# Editing a nanobody against a Dyella DUF4440 protein

The target was a DUF4440 domain-containing protein from Dyella.

Target sequence: MFAAVVSGVLGGCHRVPAEEAVRHAVTAAEHAAEAVDAGAFRDRLSEDFTGNRGQFDRRQLVDLLRLARLRGETIHVLMGPVSVEPHGDRFVATFTVTLTSGGRLLPSDMGVYRVESAWRQEGGDWVCYSATWSQPSP

Starting nanobody, numbered sequentially rather than by an antibody scheme: DVQLVESGGGVVQPGGSLRLSCVASGYTFSFVFMGWYRQAPGKEREKVAHILTSDFAYYADSAKGRFTISRDESKNTVYLQMNSLRPEDTAAYYCRAYDLRRNEAYWGQGTLVTVSS

All structures and outcomes were computed, not measured, with each effect inferred by comparing predicted interfaces.

Trial 1. Computationally, the binder carrying Y98W in CDR3 bound far more favorably than the starting design, the first reference. The binder's Tyr98 had rested against target Phe56. Tryptophan kept that contact, reached target Gln60 and hydrogen-bonded to the backbone of target Gln55. Meanwhile, binder Arg96 gave up its own bond to that backbone, and binder Phe33 left Phe56. The larger ring may have helped by combining broad packing with a well-placed hydrogen bond donor. Y98W was carried forward in the new reference.

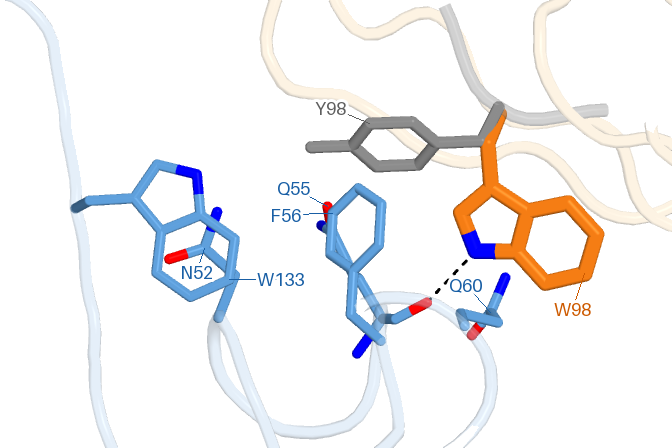
Y98W, with the old side chain in gray, the new one in orange and target residues, including Gln55, Phe56 and Gln60, in blue. Only one of the repeated predictions is pictured each time, with dashes for its possible hydrogen bonds; the text follows the consensus of the predictions, so the two can differ.

Trial 2. The F33W variant's affinity was estimated to be much lower than that of the reference. Phe33, in the binder's CDR1, had sat against target Gln60 and Leu64. With tryptophan, the binder shifted and the new ring met target Leu106, Pro107 and Met110 instead. Binder Leu100 lost target Phe56 and Leu64, while the binder's own Phe56 lost target Asp63. The original site may have been too tight for a double ring.

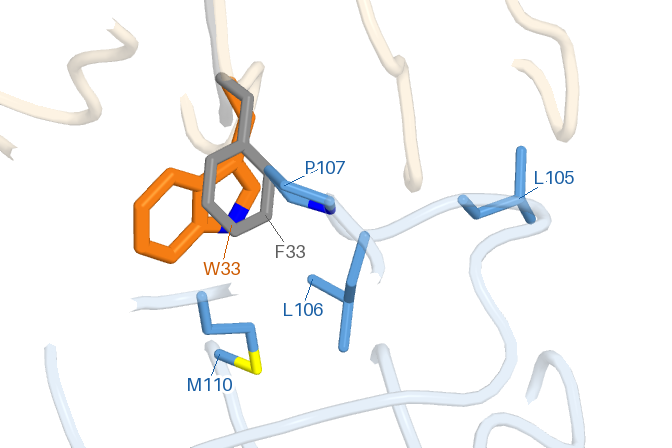
F33W near target Leu105, Leu106, Pro107 and Met110, with the old binder overlaid on the new pose.

Trial 3. With F33S, predicted affinity sank far below the reference. The variant could not be placed reliably on the target, so its contacts were unknown. Small, polar serine presumably could not replace the ring's packing against target Gln60 and Leu64. Together with the tryptophan result, this suggested a site closely matched to phenylalanine in size.

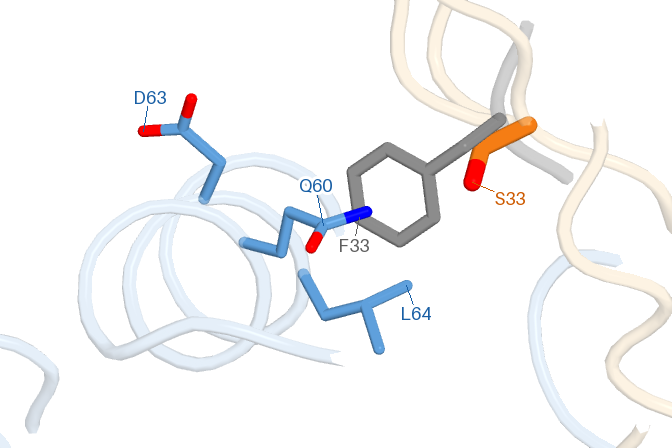
F33S overlaid on the earlier design's pose, beside target Gln60, Asp63 and Leu64.

Trial 4. In the model, the binder carrying A105R in CDR3 bound much less favorably than the reference. Alanine's methyl group had lain against target Gln55, whereas arginine left the binder without a dependable binding position. A long, charged side chain may have been hard to accommodate beside this target loop.

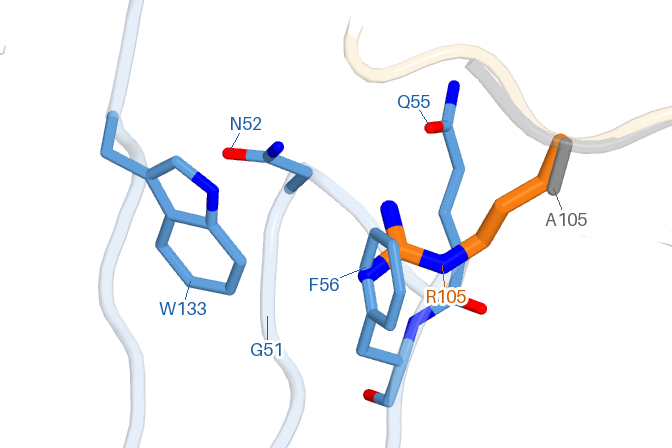
A105R superimposed on the earlier design's pose, near target Asn52, Gln55, Phe56 and Trp133.

Trial 5. The R96K variant's estimated affinity was far lower than the reference's. Arg96, in the binder's CDR3, had only grazed target Gly54 and Gln55. Lysine kept the positive charge and made a hydrogen bond to the Gln55 backbone. That looked like a gain, so the contacts did not explain the drop.

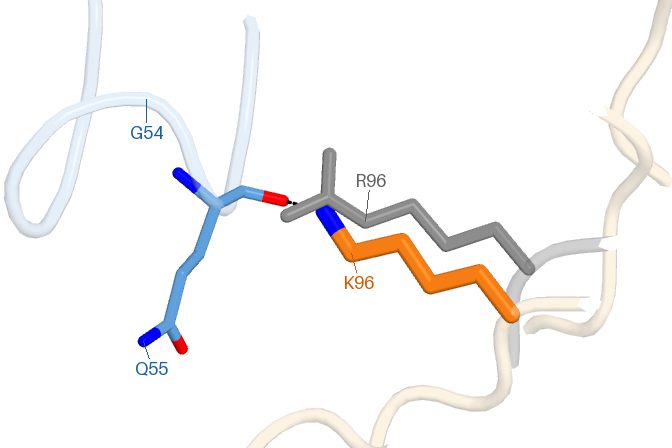
R96K beside target Gly54 and Gln55.

Trial 6. With H50Q in CDR2, modelled affinity fell well below the reference. Binder His50 had packed against target Arg59 and Gln60 and hydrogen-bonded to Asp63 on the same helix. Glutamine bonded to Gln60 instead, and the binder moved. New contacts appeared, including binder Thr53 against target Leu67, but the salt bridge from binder Lys47 to target Asp57 broke. Binder Trp98 also lost its Gln55 bond and Gln60 packing. A flexible amide was apparently a poor substitute for histidine's compact ring.

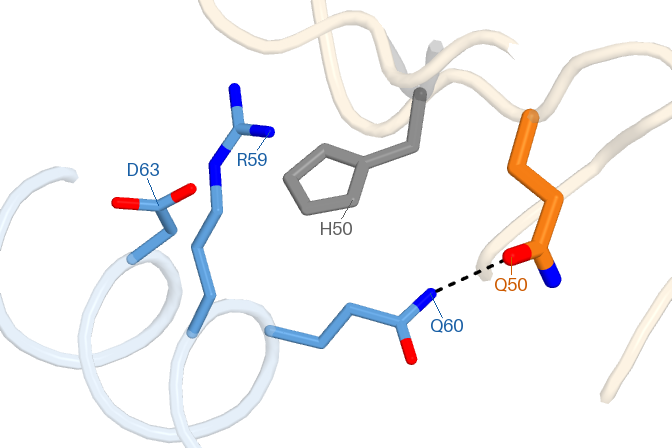
H50Q with target Arg59, Gln60 and Asp63.

Trial 7. The binder carrying A105H was computed to bind far less well than the reference. Histidine kept alanine's contact with target Gln55 and added a hydrogen bond to it, and binder Thr53 gained target Leu67. However, binder His50 lost its packing with target Arg59 and its bond to Asp63, and binder Trp98 lost target Gln60. Making room for the ring may have cost more elsewhere than the new bond returned.

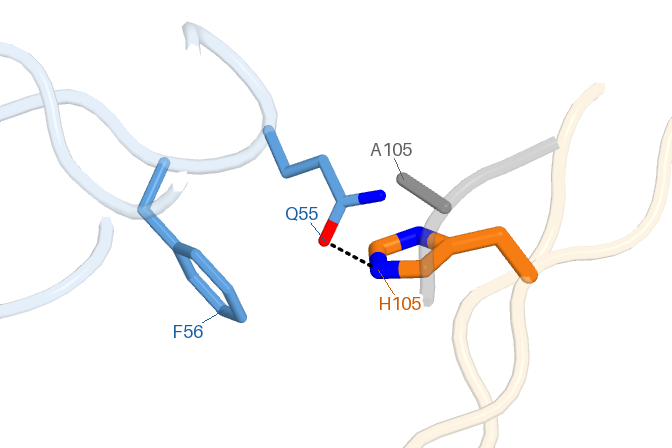
A105H next to target Gln55 and Phe56.

Trial 8. The affinity of the H50Y variant was estimated to be much weaker than that of the reference. Like histidine, tyrosine lay against target Gln60 and hydrogen-bonded to Asp63, but it lacked the packing with Arg59. Both replacements at this position lost that packing, which hinted that histidine's fit along the helix mattered beyond its ability to form a hydrogen bond.

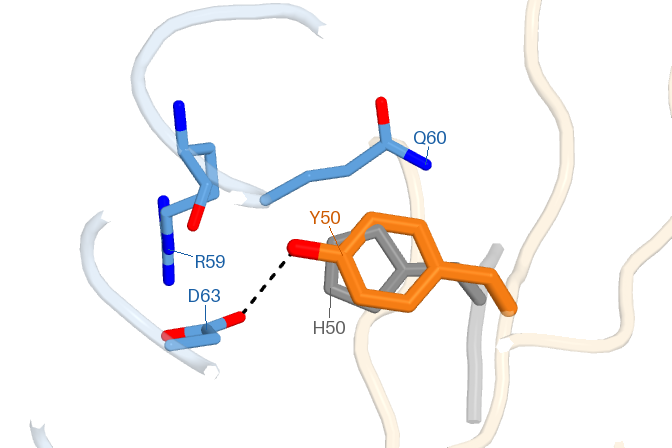
H50Y alongside target Arg59, Gln60 and Asp63.

Trial 9. With Y58E in CDR2, predicted affinity dropped far beneath the reference. Binder Tyr58 had leaned on target Arg59, and glutamate yielded no trustworthy arrangement of the complex. An acid can pair with arginine, but it lacks the flat aromatic face that tyrosine offers, and opposite charge was apparently not enough here.

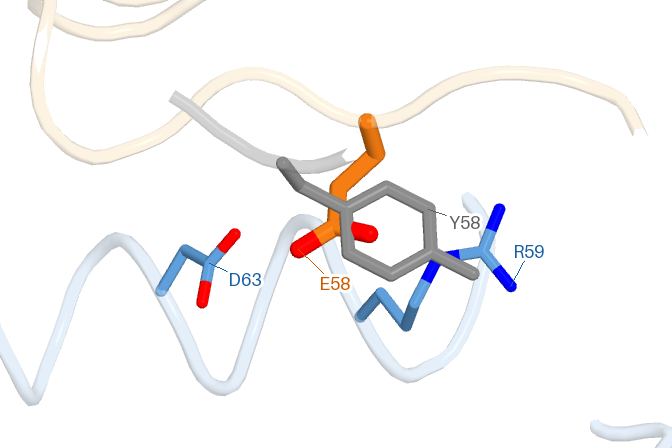
Y58E near target Arg59 and Asp63.

Trial 10. Computationally, the binder with L52Y in CDR2 bound much more poorly than the reference. Binder Leu52 had nestled among Asp63, Leu64 and Leu67 on the target helix. The tyrosine variant found no convincing binding position. Its longer, rigid side chain and polar tip may have fitted badly on a largely hydrophobic patch that suited leucine.

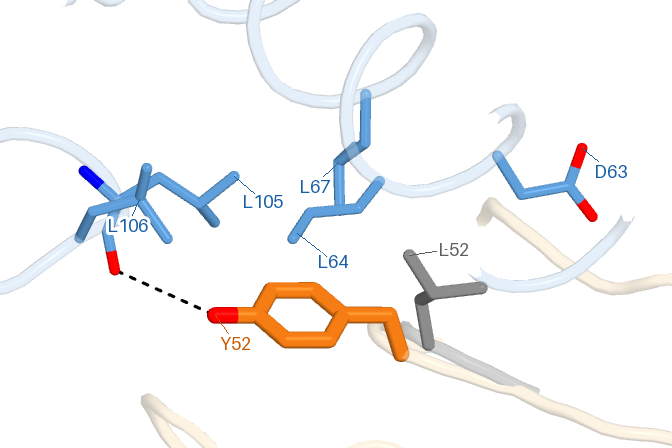
L52Y with target Asp63, Leu64, Leu67, Leu105 and Leu106.

Trial 11. The A105M variant's affinity was estimated to lie far below the reference's. Methionine retained alanine's contact with target Gln55 and extended to target Phe56. Binder Trp98 lost target Gln60 and ceded the Gln55 backbone bond to binder Arg96, while taking over target Leu64 from binder Phe33. As with histidine, extra bulk at this position seemed to disturb its neighbors.

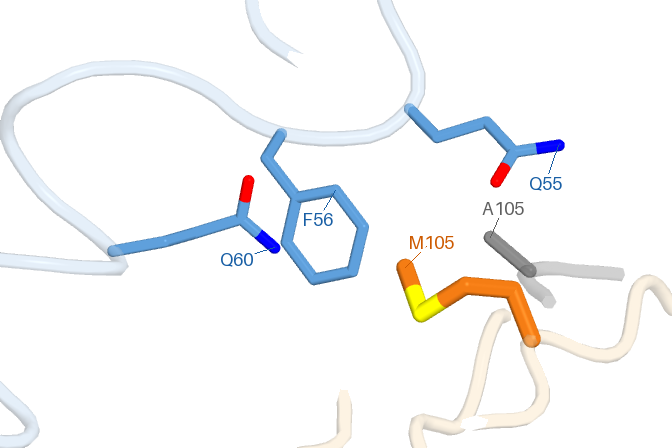
A105M beside target Gln55, Phe56 and Gln60.

Trial 12. With Y58F, computed affinity sank far under the reference. The edit removed only the hydroxyl from the ring that had met target Arg59, yet the binder's placement became uncertain. Since glutamate had also fared badly, both ring and hydroxyl may have been needed, although the contacts revealed no role for the hydroxyl.

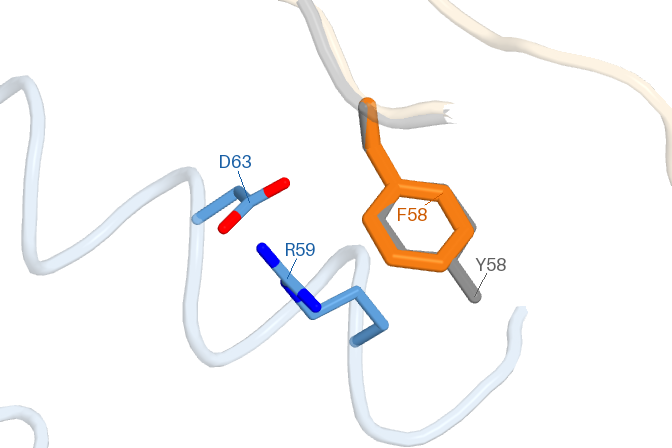
Y58F overlaid on the earlier design's pose, near target Arg59 and Asp63.

Trial 13. The binder carrying R96Y was predicted to bind far less favorably than the reference. Where arginine had brushed target Gly54 and Gln55, tyrosine hydrogen-bonded to target Gln60. Binder Trp98 lost both its Gln60 packing and its Gln55 bond, and binder Leu100 traded target Phe56 for Leu106. Given the lysine result, arginine may have supported CDR3 in a way that its slight direct contacts did not show.

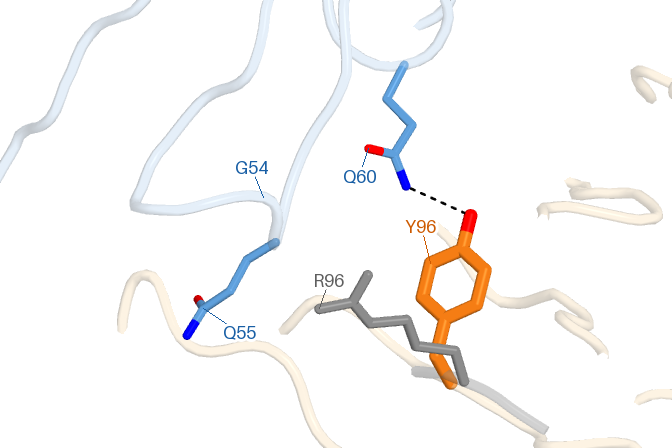
R96Y with target Gly54, Gln55 and Gln60.

Trial 14. Estimated affinity for the T53S variant was much lower than for the reference. Thr53, in the binder's CDR2, had made only glancing contact with target Leu67 and Arg71, and serine gave no reliable model of the complex. Such light contacts could not account for so large a loss, though threonine's branched side chain may have helped shape the loop.

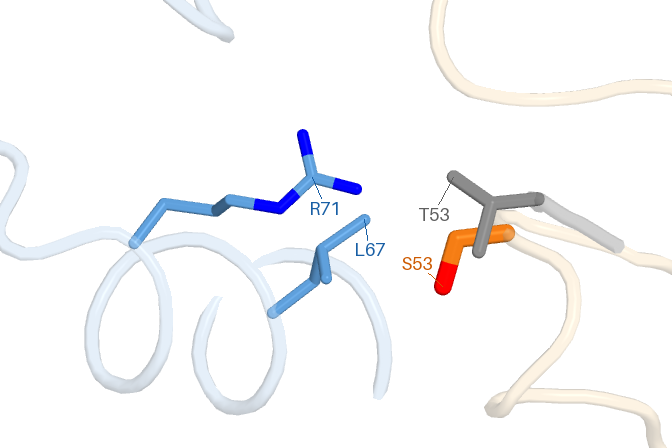
T53S near target Leu67 and Arg71.

Trial 15. With A105P, predicted affinity rose above the reference. Proline only skimmed target Gln55, where alanine had packed, and the binder settled into a different position. Its CDR1 residue Phe31 now met target Leu64, Leu67 and Ala68. In exchange, binder Lys47 lost its salt bridge to target Asp57, and binder His50 lost target Arg59 and Asp63. Unlike the three larger replacements, proline is compact and restricts the backbone, which may have favored an orientation with more hydrophobic packing. The edit was kept.

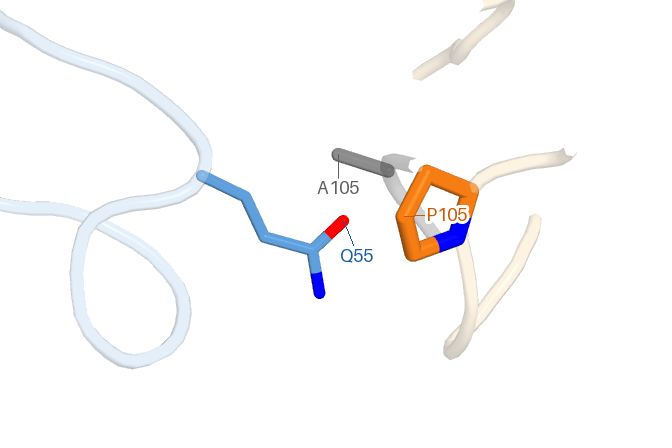
A105P beside target Gln55.

The best design overall combined Y98W and A105P. Its interface was modelled with confidence, and it was predicted to bind far better than the starting nanobody.

Final sequence: DVQLVESGGGVVQPGGSLRLSCVASGYTFSFVFMGWYRQAPGKEREKVAHILTSDFAYYADSAKGRFTISRDESKNTVYLQMNSLRPEDTAAYYCRAWDLRRNEPYWGQGTLVTVSS

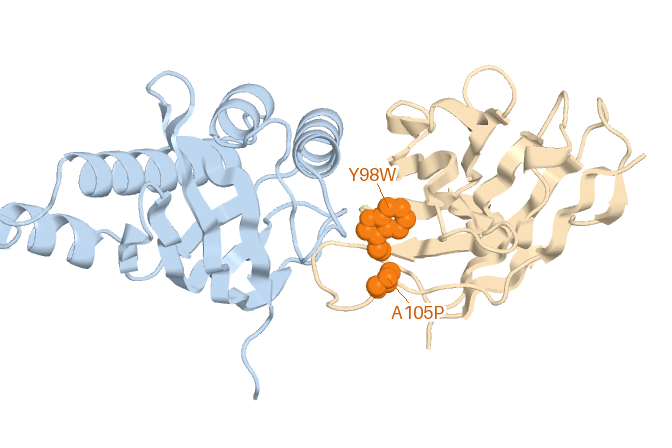
The whole final complex, with the target in pale blue, the binder in pale orange and the Y98W and A105P side chains as orange spheres.

For this target, the predictions favored hydrophobic coverage of the helix bearing Leu64 and Leu67, supplied by the binder's Phe31, Phe33, Leu52 and Phe56. Binder Phe29 and Phe31 extended that coverage to the target loop from Leu105 to Pro107. At the target's Gln55 and Phe56, they favored tryptophan at binder position 98, which both packed and bonded to the backbone, with binder Leu100 reaching target Phe56, Leu64 and Trp133. Binder position 105 did best with a compact residue, proline ahead of alanine.

The predictions argued against bulky side chains at binder positions 52 and 105, and against making Phe33 larger or much smaller. They also favored keeping the binder's His50, Thr53, Tyr58 and Arg96, although those were tested only before the proline edit moved the interface. Even conservative swaps could be costly, and a new hydrogen bond was no guarantee of better predicted binding, particularly when neighboring residues lost their contacts.